# Reshaping an antibody Fv against a DUF1311 domain-containing protein

The surface covered by this antibody is a largely helical face of a DUF1311 domain-containing protein from Enterobacterales, where aromatic and aliphatic side chains lie among charged ones.

Target: MRKKLQNMCWLLGAIAGGASAEQFGTPVSICLDNHTVPFIKTDKPAIEIVDAAYRQCEEALRQWRDERKSLPPEMVAKQDQEFHDFYVHMIEIRRKAPAGAE

Starting Fv: VH: QVQLQESGPGLVKPSETLSLTCSVSGASISNYFWIWIRQPAGKGLEWIGRFYGSDYINYNPSLRSRVTMSVDTSKNQFSLKLTSVTAADTAVYYCARGQRSVPFHQAFAYWGQGTLVTVSS VL: DIQMTQSPATLSASVGDRVSITCRASQSVYSYLAWYQQKPGKAPKLLIYKASTLQSGVPSRFSGSGSGSEFTLTISSLQPDDFAIYYCQQTLELPITFGQGTKVEIK

The two are predicted to dock like this:
Amino acid sequence: MRKKLQNMCWLLGAIAGGASAEQFGTPVSICLDNHTVPFIKTDKPAIEIVDAAYRQCEEALRQWRDERKSLPPEMVAKQDQEFHDFYVHMIEIRRKAPAGAE
Amino acid sequence: QVQLQESGPGLVKPSETLSLTCSVSGASISNYFWIWIRQPAGKGLEWIGRFYGSDYINYNPSLRSRVTMSVDTSKNQFSLKLTSVTAADTAVYYCARGQRSVPFHQAFAYWGQGTLVTVSS
Amino acid sequence: DIQMTQSPATLSASVGDRVSITCRASQSVYSYLAWYQQKPGKAPKLLIYKASTLQSGVPSRFSGSGSGSEFTLTISSLQPDDFAIYYCQQTLELPITFGQGTKVEIK
């Protein structure tokens, strides 16, 4: 019981401090990472992986749009395009990485 | 924990090429944006460039003609080359990691300790 | 490029004082600004990002405010450990640019 709980805490990065840096990413990036990274080594087209992740992360994406309300709409649209393109590119880059690089 | 360590020659002759390597432990280099920043003596911080993977790269336009960054994912290392150096390139050079999650709005929470490079005859 | 200008260049204060450092951007950066502390011989340390969000592990006496083109870092009660140079950084667009620094000296 205690050993299992300690391992789960470390795996989830639940311990306060430096291990939580990845969990202090934005909610949208955490959600999109969780729904894209597991599919990197599959044969699925990168765009299909990202589009599916966007459907799974609708609430986080809405929250990120709300955080940007004060920005000009054209800037938000450009950021939305660049964000989507980054995730497609991220999958393509990580598919090319040698197995030992991970 | 994530650790970054710069390495390379501390002394470089004028007109030659400055070469530095950043060794990364505790995180896969493929998962993040990676950054080079320098600080000339008595001056502020200057962003040199960033990359993600082997081909998503942005350089400071002021250095673009002289700078190359590269990555060796099998060694979990990335590198900086700056050609045709002068005394003005004398600085402490830092490698840094961007926040993972977004290609914009990056602040730098993880830095190497820095390495002084002196350009002198 | 977005130019970042800090004032004052040097600030002398006593332990316990409230101090403020100003950063101005040459054009609006909205809320996309970070603050760093750098002590002699050390790498910069991130204090604040998104203008006002305190980085994990940073003492609550540090706070950031402002938006658009003018920003303030405030230390509510200066401690001996706060002797350092402080830099602002815009995070809106490339190339990333920093202010020239403000040196805080403790009397």
């Amino acid at each position: 019981m205690r050993k299992k709980l300690q391992n789960m805490c470390w795996l989830l990065g639940a311990i306060a401090g430096g291990a939580s840096a990845e969990q202090f990413g934005t909610p949208v990036s955490i959600c999109l990472d969780n729904h894209t990274v597991p599919f990197i080594k599959t044969d699925k087209p990168a765009i299909e992986i990202v589009d599916a992740a966007y459907r799974q992360c609708e609430e986080a994406l809405r929250q990120w749009r709300d955080e940007r309300k004060s920005l000009p709409p054209e800037m938000v649209a450009k950021q939305d395009q660049e964000f989507h393109d980054f995730y497609v590119h991220m999958i393509e880059i990580r598919r090319k990485a040698p197995a030992g690089a991970e | 924990q994530v650790q970054l360590q710069e390495s390379g020659p501390g002394l470089v002759k004028p007109s030659e090429t400055l070469s530095l390597t950043c060794s990364v432990s505790g995180a896969s280099i493929s998962n993040y944006f990676w950054i080079w920043i320098r600080q000339p003596a008595g001056k502020g911080l200057e962003w040199i460039g960033r990359f993600y993977g082997s081909d998503y790269i942005n350089y400071n336009p002021s250095l673009r003609s002289r700078v190359t960054m590269s990555v060796d994912t099998s060694k979990n290392q990335f590198s900086l080359k700056l050609t045709s150096v002068t005394a003005a390139d004398t600085a402490v050079y830092y490698c840094a990691r961007g926040q993972r999650s977004v290609p914009f709005h990056q602040a730098f929470a993880y830095w190497g300790q820095g390495t002084l490079v002196t350009v002198s005859s | 490029d977005i130019q970042m200008t800090q004032s004052p260049a040097t600030l002398s204060a006593s332990v316990g004082d409230r101090v403020s450092i100003t950063c101005r951007a040459s054009q609006s950066v909205y809320s996309y600004l970070a603050w760093y502390q750098q002590k002699p011989g050390k790498a910069p340390k991130l204090l604040i990002y998104k203008a006002s969000t305190l980085q994990s592990g940073v003492p609550s006496r540090f706070s950031g405010s402002g938006s658009g083109s003018e920003f303030t870092l405030t230390i509510s009660s200066l401690q001996p450990d706060d002797f350092a140079i402080y830099y602002c950084q815009q995070t809106l667009e490339l190339p990333i640019t920093f202010g020239q620094g403000t040196k805080v000296e403790i009397k």

Nothing here was tested at the bench: all structures and binding effects are model predictions.

Antibody residues are marked HC (heavy chain) or LC (light chain) and numbered sequentially along each chain; unmarked residues belong to the target. Initially, the heavy-chain loops cover W64, F83, F86 and M90, HC R100 pairs with D33, and the light chain rests on L71 and P72. Each candidate is built on the baseline, the best design so far, and compared with it.

## 1. HC F104Q + LC L92V

HC F104, in CDR-H3, packs against W64, Q79, E82 and F83, while LC L92 grazes M75. Changing both probably impairs binding, and the baseline stays. No reliable pose emerges, so new contacts are unknown; polar glutamine may suit this aromatic patch poorly.

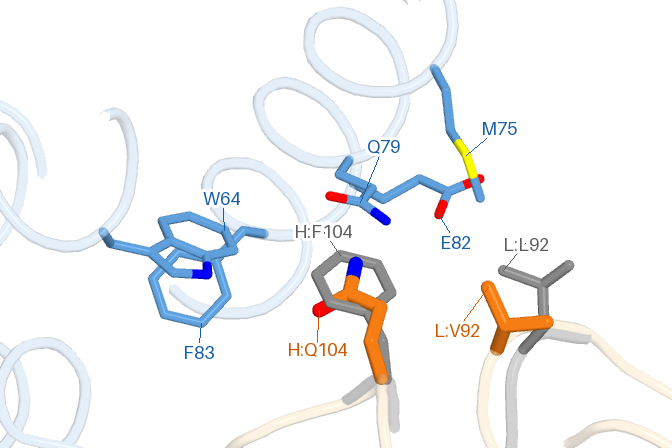
HC F104Q + LC L92V near W64, M75, Q79, E82 and F83, with old side chains gray, new ones orange and target residues blue. The close-ups each come from a single predicted structure, whose polar contacts are dashed; some don't hold up in repeat predictions, and the text doesn't count them.

## 2. HC V102E + HC F104V

HC V102 lightly touches T26, S29 and F83, beside the patch that HC F104 covers. With both changes, the modelled complex seems about as tightly bound, so neither is kept. The glutamate hydrogen-bonds to T26 and S29 and packs on F83, perhaps compensating for the smaller valine, which retains only F83.

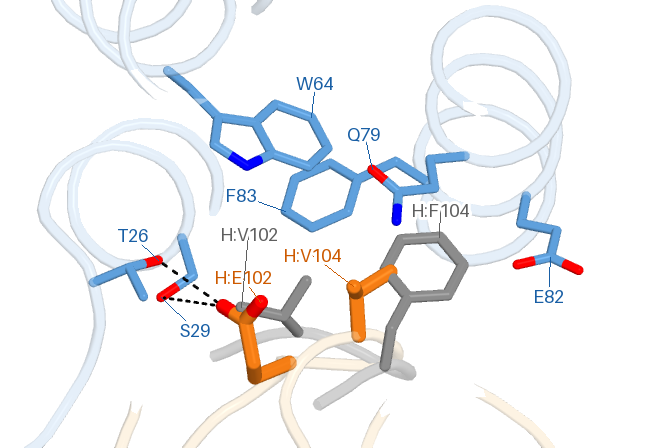
HC V102E + HC F104V near T26, S29, W64 and F83.

## 3. HC G53A + LC Y49F

HC G53, in CDR-H2, brushes I93; the framework residue LC Y49 has no consistent contact. Following these changes, the antibody is predicted to bind much more strongly, and this becomes the baseline.

The pose shifts, and LC F49 packs against A21, E22 and Q23, while HC A53 still only brushes I93. Removing the hydroxyl may let the ring settle against the target without burying a polar group, though neither change is tested alone.

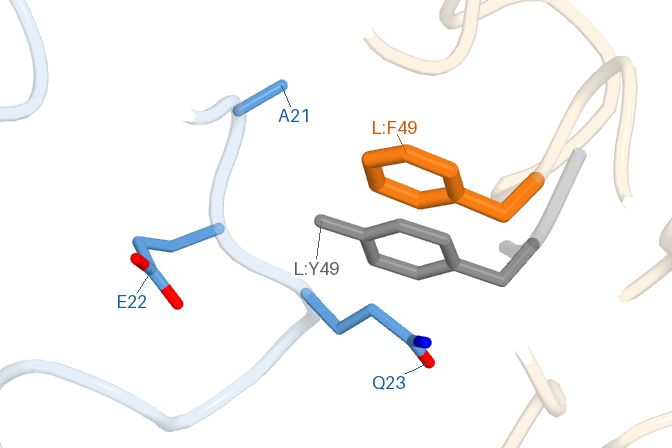
LC Y49F near A21, E22 and Q23.

## 4. HC H105N + HC F108Q

In CDR-H3, HC H105 packs on F24 and hydrogen-bonds to Q79, and HC F108 skims Q23. Replacing them probably impairs binding severely, and the pair is dropped. There is no dependable pose to inspect, but losing the rings could remove both target packing and support for the loop.

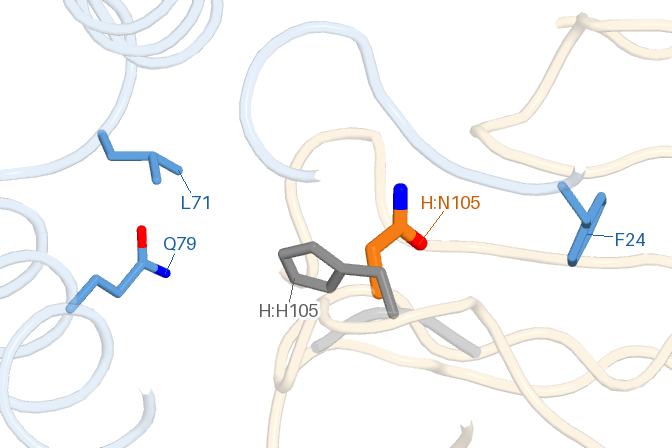
HC H105N near F24, L71 and Q79.

## 5. HC S30Q + HC N31R

Both CDR-H1 residues lie at the fringe of R94, and HC S30 also grazes E102. With these changes, the predicted complex seems more tightly bound, and both join the baseline.

HC Q30 hydrogen-bonds to the A101 backbone, and HC R31 forms a salt bridge with D33. Their longer reach plausibly outweighs the like charge of nearby R94 and a lost hydrogen bond between HC S101 and D33.

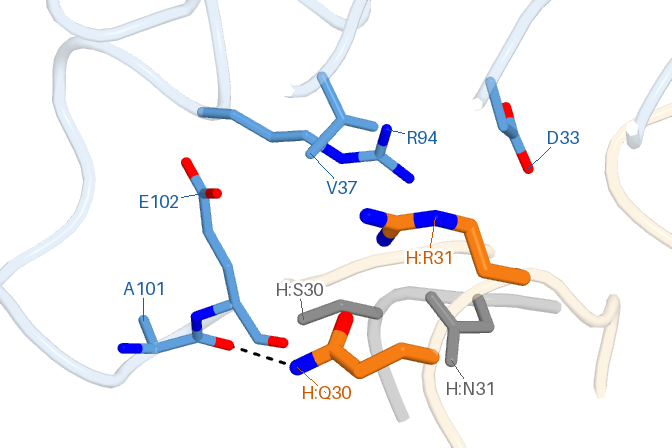
HC S30Q + HC N31R near D33, R94, A101 and E102.

## 6. HC D55L + LC Y30W

HC D55 rests on I93, and LC Y30, in CDR-L1, covers L71, P72 and M75. Following these changes, the antibody is expected to bind far more weakly, so they are discarded. Both new side chains keep the same partners, which explains little. The pose does shift, and LC K50 loses its hydrogen bond to the E67 backbone.

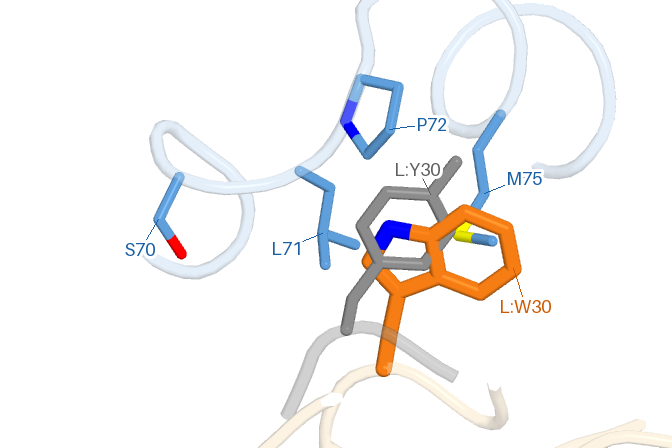
LC Y30W near S70, L71, P72 and M75.

## 7. HC Y56M + LC L54E

HC Y56, in CDR-H2, lies against F86, H89 and M90; LC L54, in CDR-L2, just reaches A19. This pair probably impairs binding greatly and is set aside. Methionine keeps those partners and adds I93, but the glutamate makes no stable contact. HC V102 and HC P103 both lose their packing on F83, a possible source of the cost.

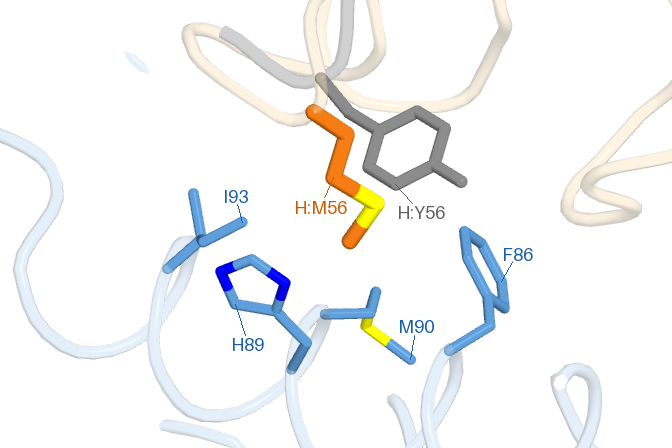
HC Y56M near F86, H89, M90 and I93.

## 8. HC V102A + LC L54F

HC V102 now packs on G25, W64 and F83, while LC L54 grazes A19. With both replaced, the computed complex seems far more loosely bound, and the baseline holds. Alanine merely brushes S29 and F86, and phenylalanine finds no steady partner. The pose shifts, breaking the HC R31 salt bridge to D33. Alanine may be too small to fill the space valine leaves.

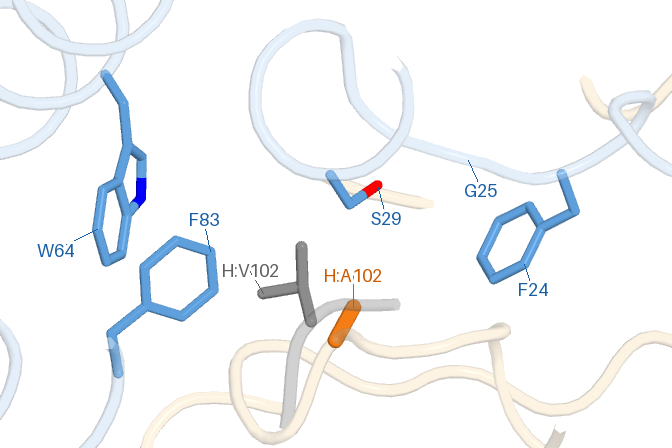
HC V102A near G25, S29, W64 and F83.

## 9. HC Y56K + HC F104Y

HC Y56 covers F86, H89 and M90, and HC F104 covers W64, Q79, E82 and F83. Following these changes, predicted binding is much weaker, and neither is retained. Lysine keeps only H89, while tyrosine hardly reaches W64 and F83. A charge and a hydroxyl may each be awkward on these largely nonpolar surfaces.

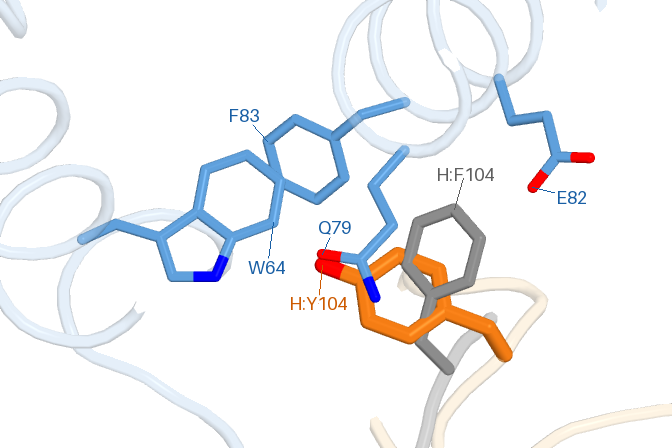
HC F104Y near W64, Q79, E82 and F83.

## 10. HC R100Q + LC F49H

HC R100, in CDR-H3, hydrogen-bonds to S29, packs on I30 and forms a salt bridge with D33. LC F49 now lies on A19, S20 and A21. Changing both probably impairs binding, so the baseline stands. Glutamine only skims T26, S29 and I30, and histidine packs on F24 instead. HC R31 also loses D33, so the missing charge pairing is a likely contributor.

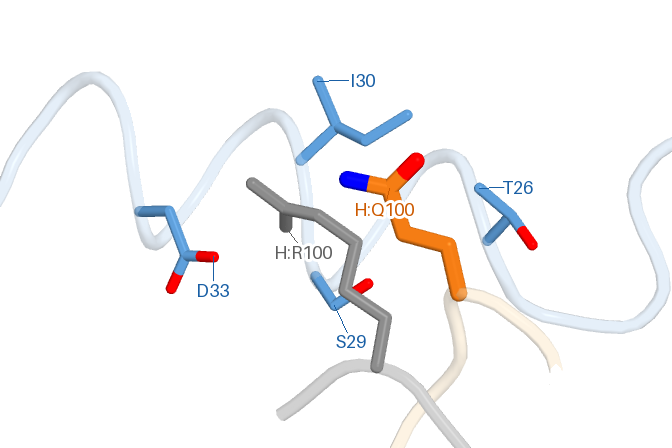
HC R100Q near T26, S29, I30 and D33.

## 11. HC A107L + LC Y32W

HC A107, in CDR-H3, barely reaches A21, and LC Y32, in CDR-L1, packs on L71. With these changes, the modelled complex seems more tightly bound, giving a new baseline.

Leucine packs against A21, while tryptophan spans F24, R68 and L71 and hydrogen-bonds to S70. Both larger side chains appear to fill available space, though their contributions cannot be separated.

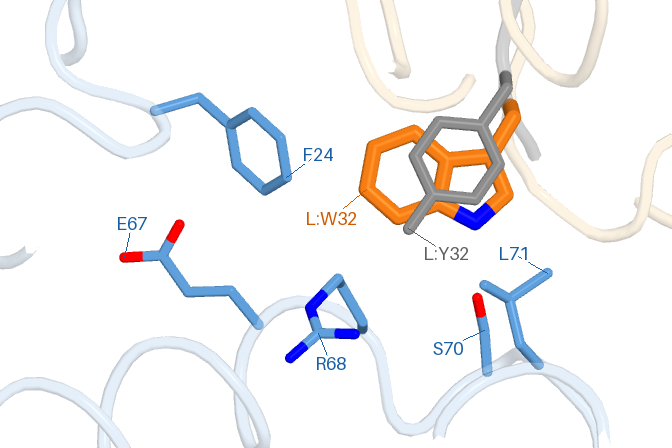
LC Y32W near F24, R68, S70 and L71.

## 12. HC F104L + LC W32V

HC F104 sits against W64, Q79 and F83; LC W32 contacts F24, R68, S70 and L71. Following these changes, the antibody is predicted to bind more weakly, and both are dropped. Leucine trades F83 for E82, and valine only grazes L71. Losing the tryptophan's broad coverage plausibly explains part of the decline.

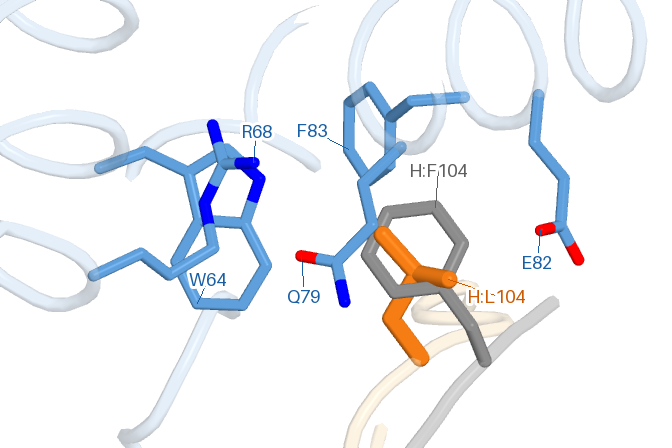
HC F104L near W64, Q79, E82 and F83.

## 13. HC S101P + LC S31N

HC S101, in CDR-H3, brushes S29, F83, F86 and Y87, while LC S31, in CDR-L1, hydrogen-bonds to S70. These changes probably impair binding and are not kept. Proline packs on F86 and asparagine preserves the S70 bond, but HC F104 loses W64 and HC H105 loses its Q79 bond. Proline's constrained backbone may distort the loop.

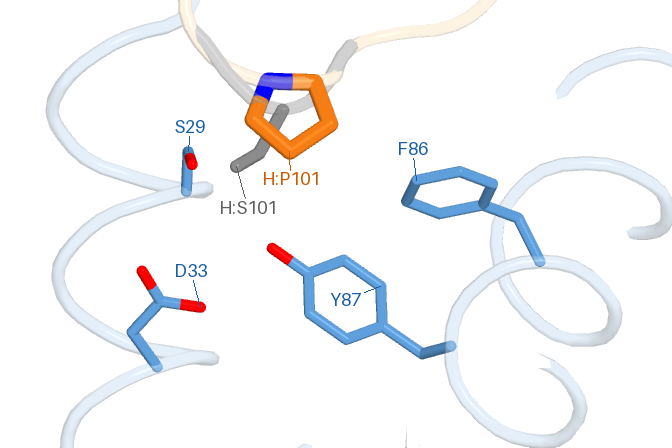
HC S101P near S29, D33, F86 and Y87.

## 14. LC Y30F + LC L92V

LC Y30 packs on L71, P72 and M75, and LC L92, in CDR-L3, skims L71 and M75. With both changes, the predicted complex seems about as tightly bound, leaving the baseline in place. Phenylalanine keeps the same partners and valine still grazes M75, suggesting that the hydroxyl and the longer leucine add little.

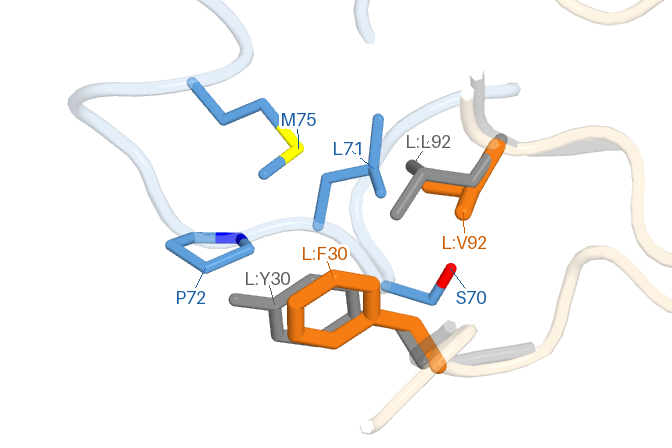
LC Y30F + LC L92V near L71, P72 and M75.

## 15. HC Y56W + LC F49D

HC Y56 packs on F86 and M90, and LC F49 on A19, S20 and A21. Following these changes, the antibody is expected to bind far more weakly, and the pair is rejected. The pose shifts, tryptophan exchanges M90 for H89, and aspartate has no lasting contact. A short, charged side chain is probably a poor substitute for a ring lying across alanines.

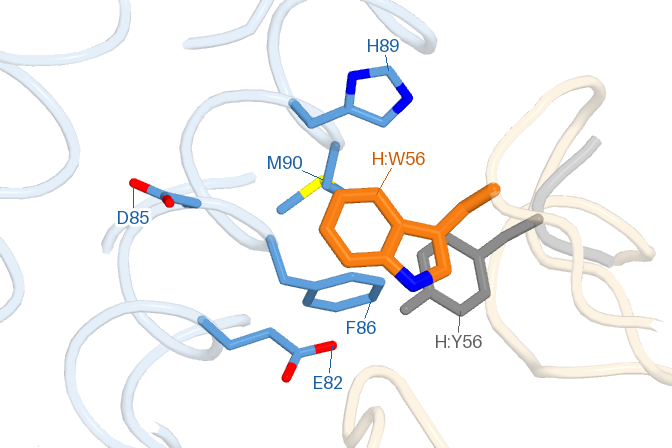
HC Y56W near F86, H89 and M90.

## The resulting design

Candidate 11 is the best overall, with a confidently modelled interface and much stronger predicted binding than the starting Fv. It carries HC S30Q + HC N31R + HC G53A + HC A107L + LC Y32W + LC Y49F.

Final Fv: VH: QVQLQESGPGLVKPSETLSLTCSVSGASIQRYFWIWIRQPAGKGLEWIGRFYASDYINYNPSLRSRVTMSVDTSKNQFSLKLTSVTAADTAVYYCARGQRSVPFHQLFAYWGQGTLVTVSS VL: DIQMTQSPATLSASVGDRVSITCRASQSVYSWLAWYQQKPGKAPKLLIFKASTLQSGVPSRFSGSGSGSEFTLTISSLQPDDFAIYYCQQTLELPITFGQGTKVEIK

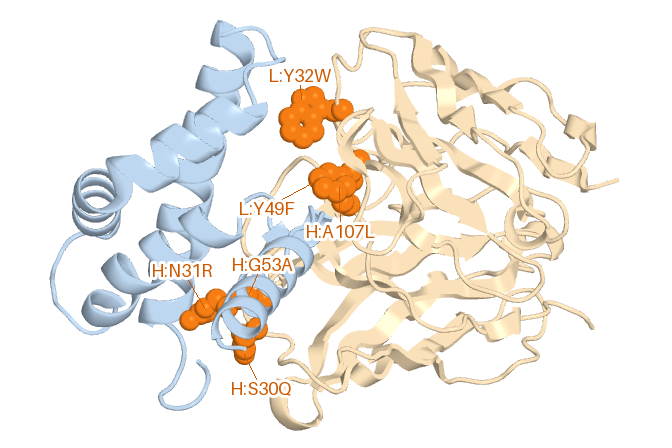
The final complex, with the target pale blue, the antibody pale orange and side chains that differ from the start as orange spheres.

## What this target wants

The predictions favor nonpolar coverage of W64, F83 and F86 by HC V102, HC P103 and HC F104, with HC Y52 and HC Y56 over F86 and M90. HC H105 links F24 and Q79, and arginines at HC 31 and HC 100 pair with D33. Near A21, the favored side chains are phenylalanine at LC 49 and leucine at HC 107. Around L71, they are tryptophan at LC 32 and tyrosine or phenylalanine at LC 30.

Because changes came in pairs, cautions about single positions are inferences. The predictions argue against polar or charged replacements at LC 49, glutamine or tyrosine at HC 104, alanine at HC 102, proline at HC 101 and loss of the HC 100 charge. Extra bulk is not always welcome: tryptophan at LC 30 or HC 56 accompanies a shifted pose and much weaker predicted binding.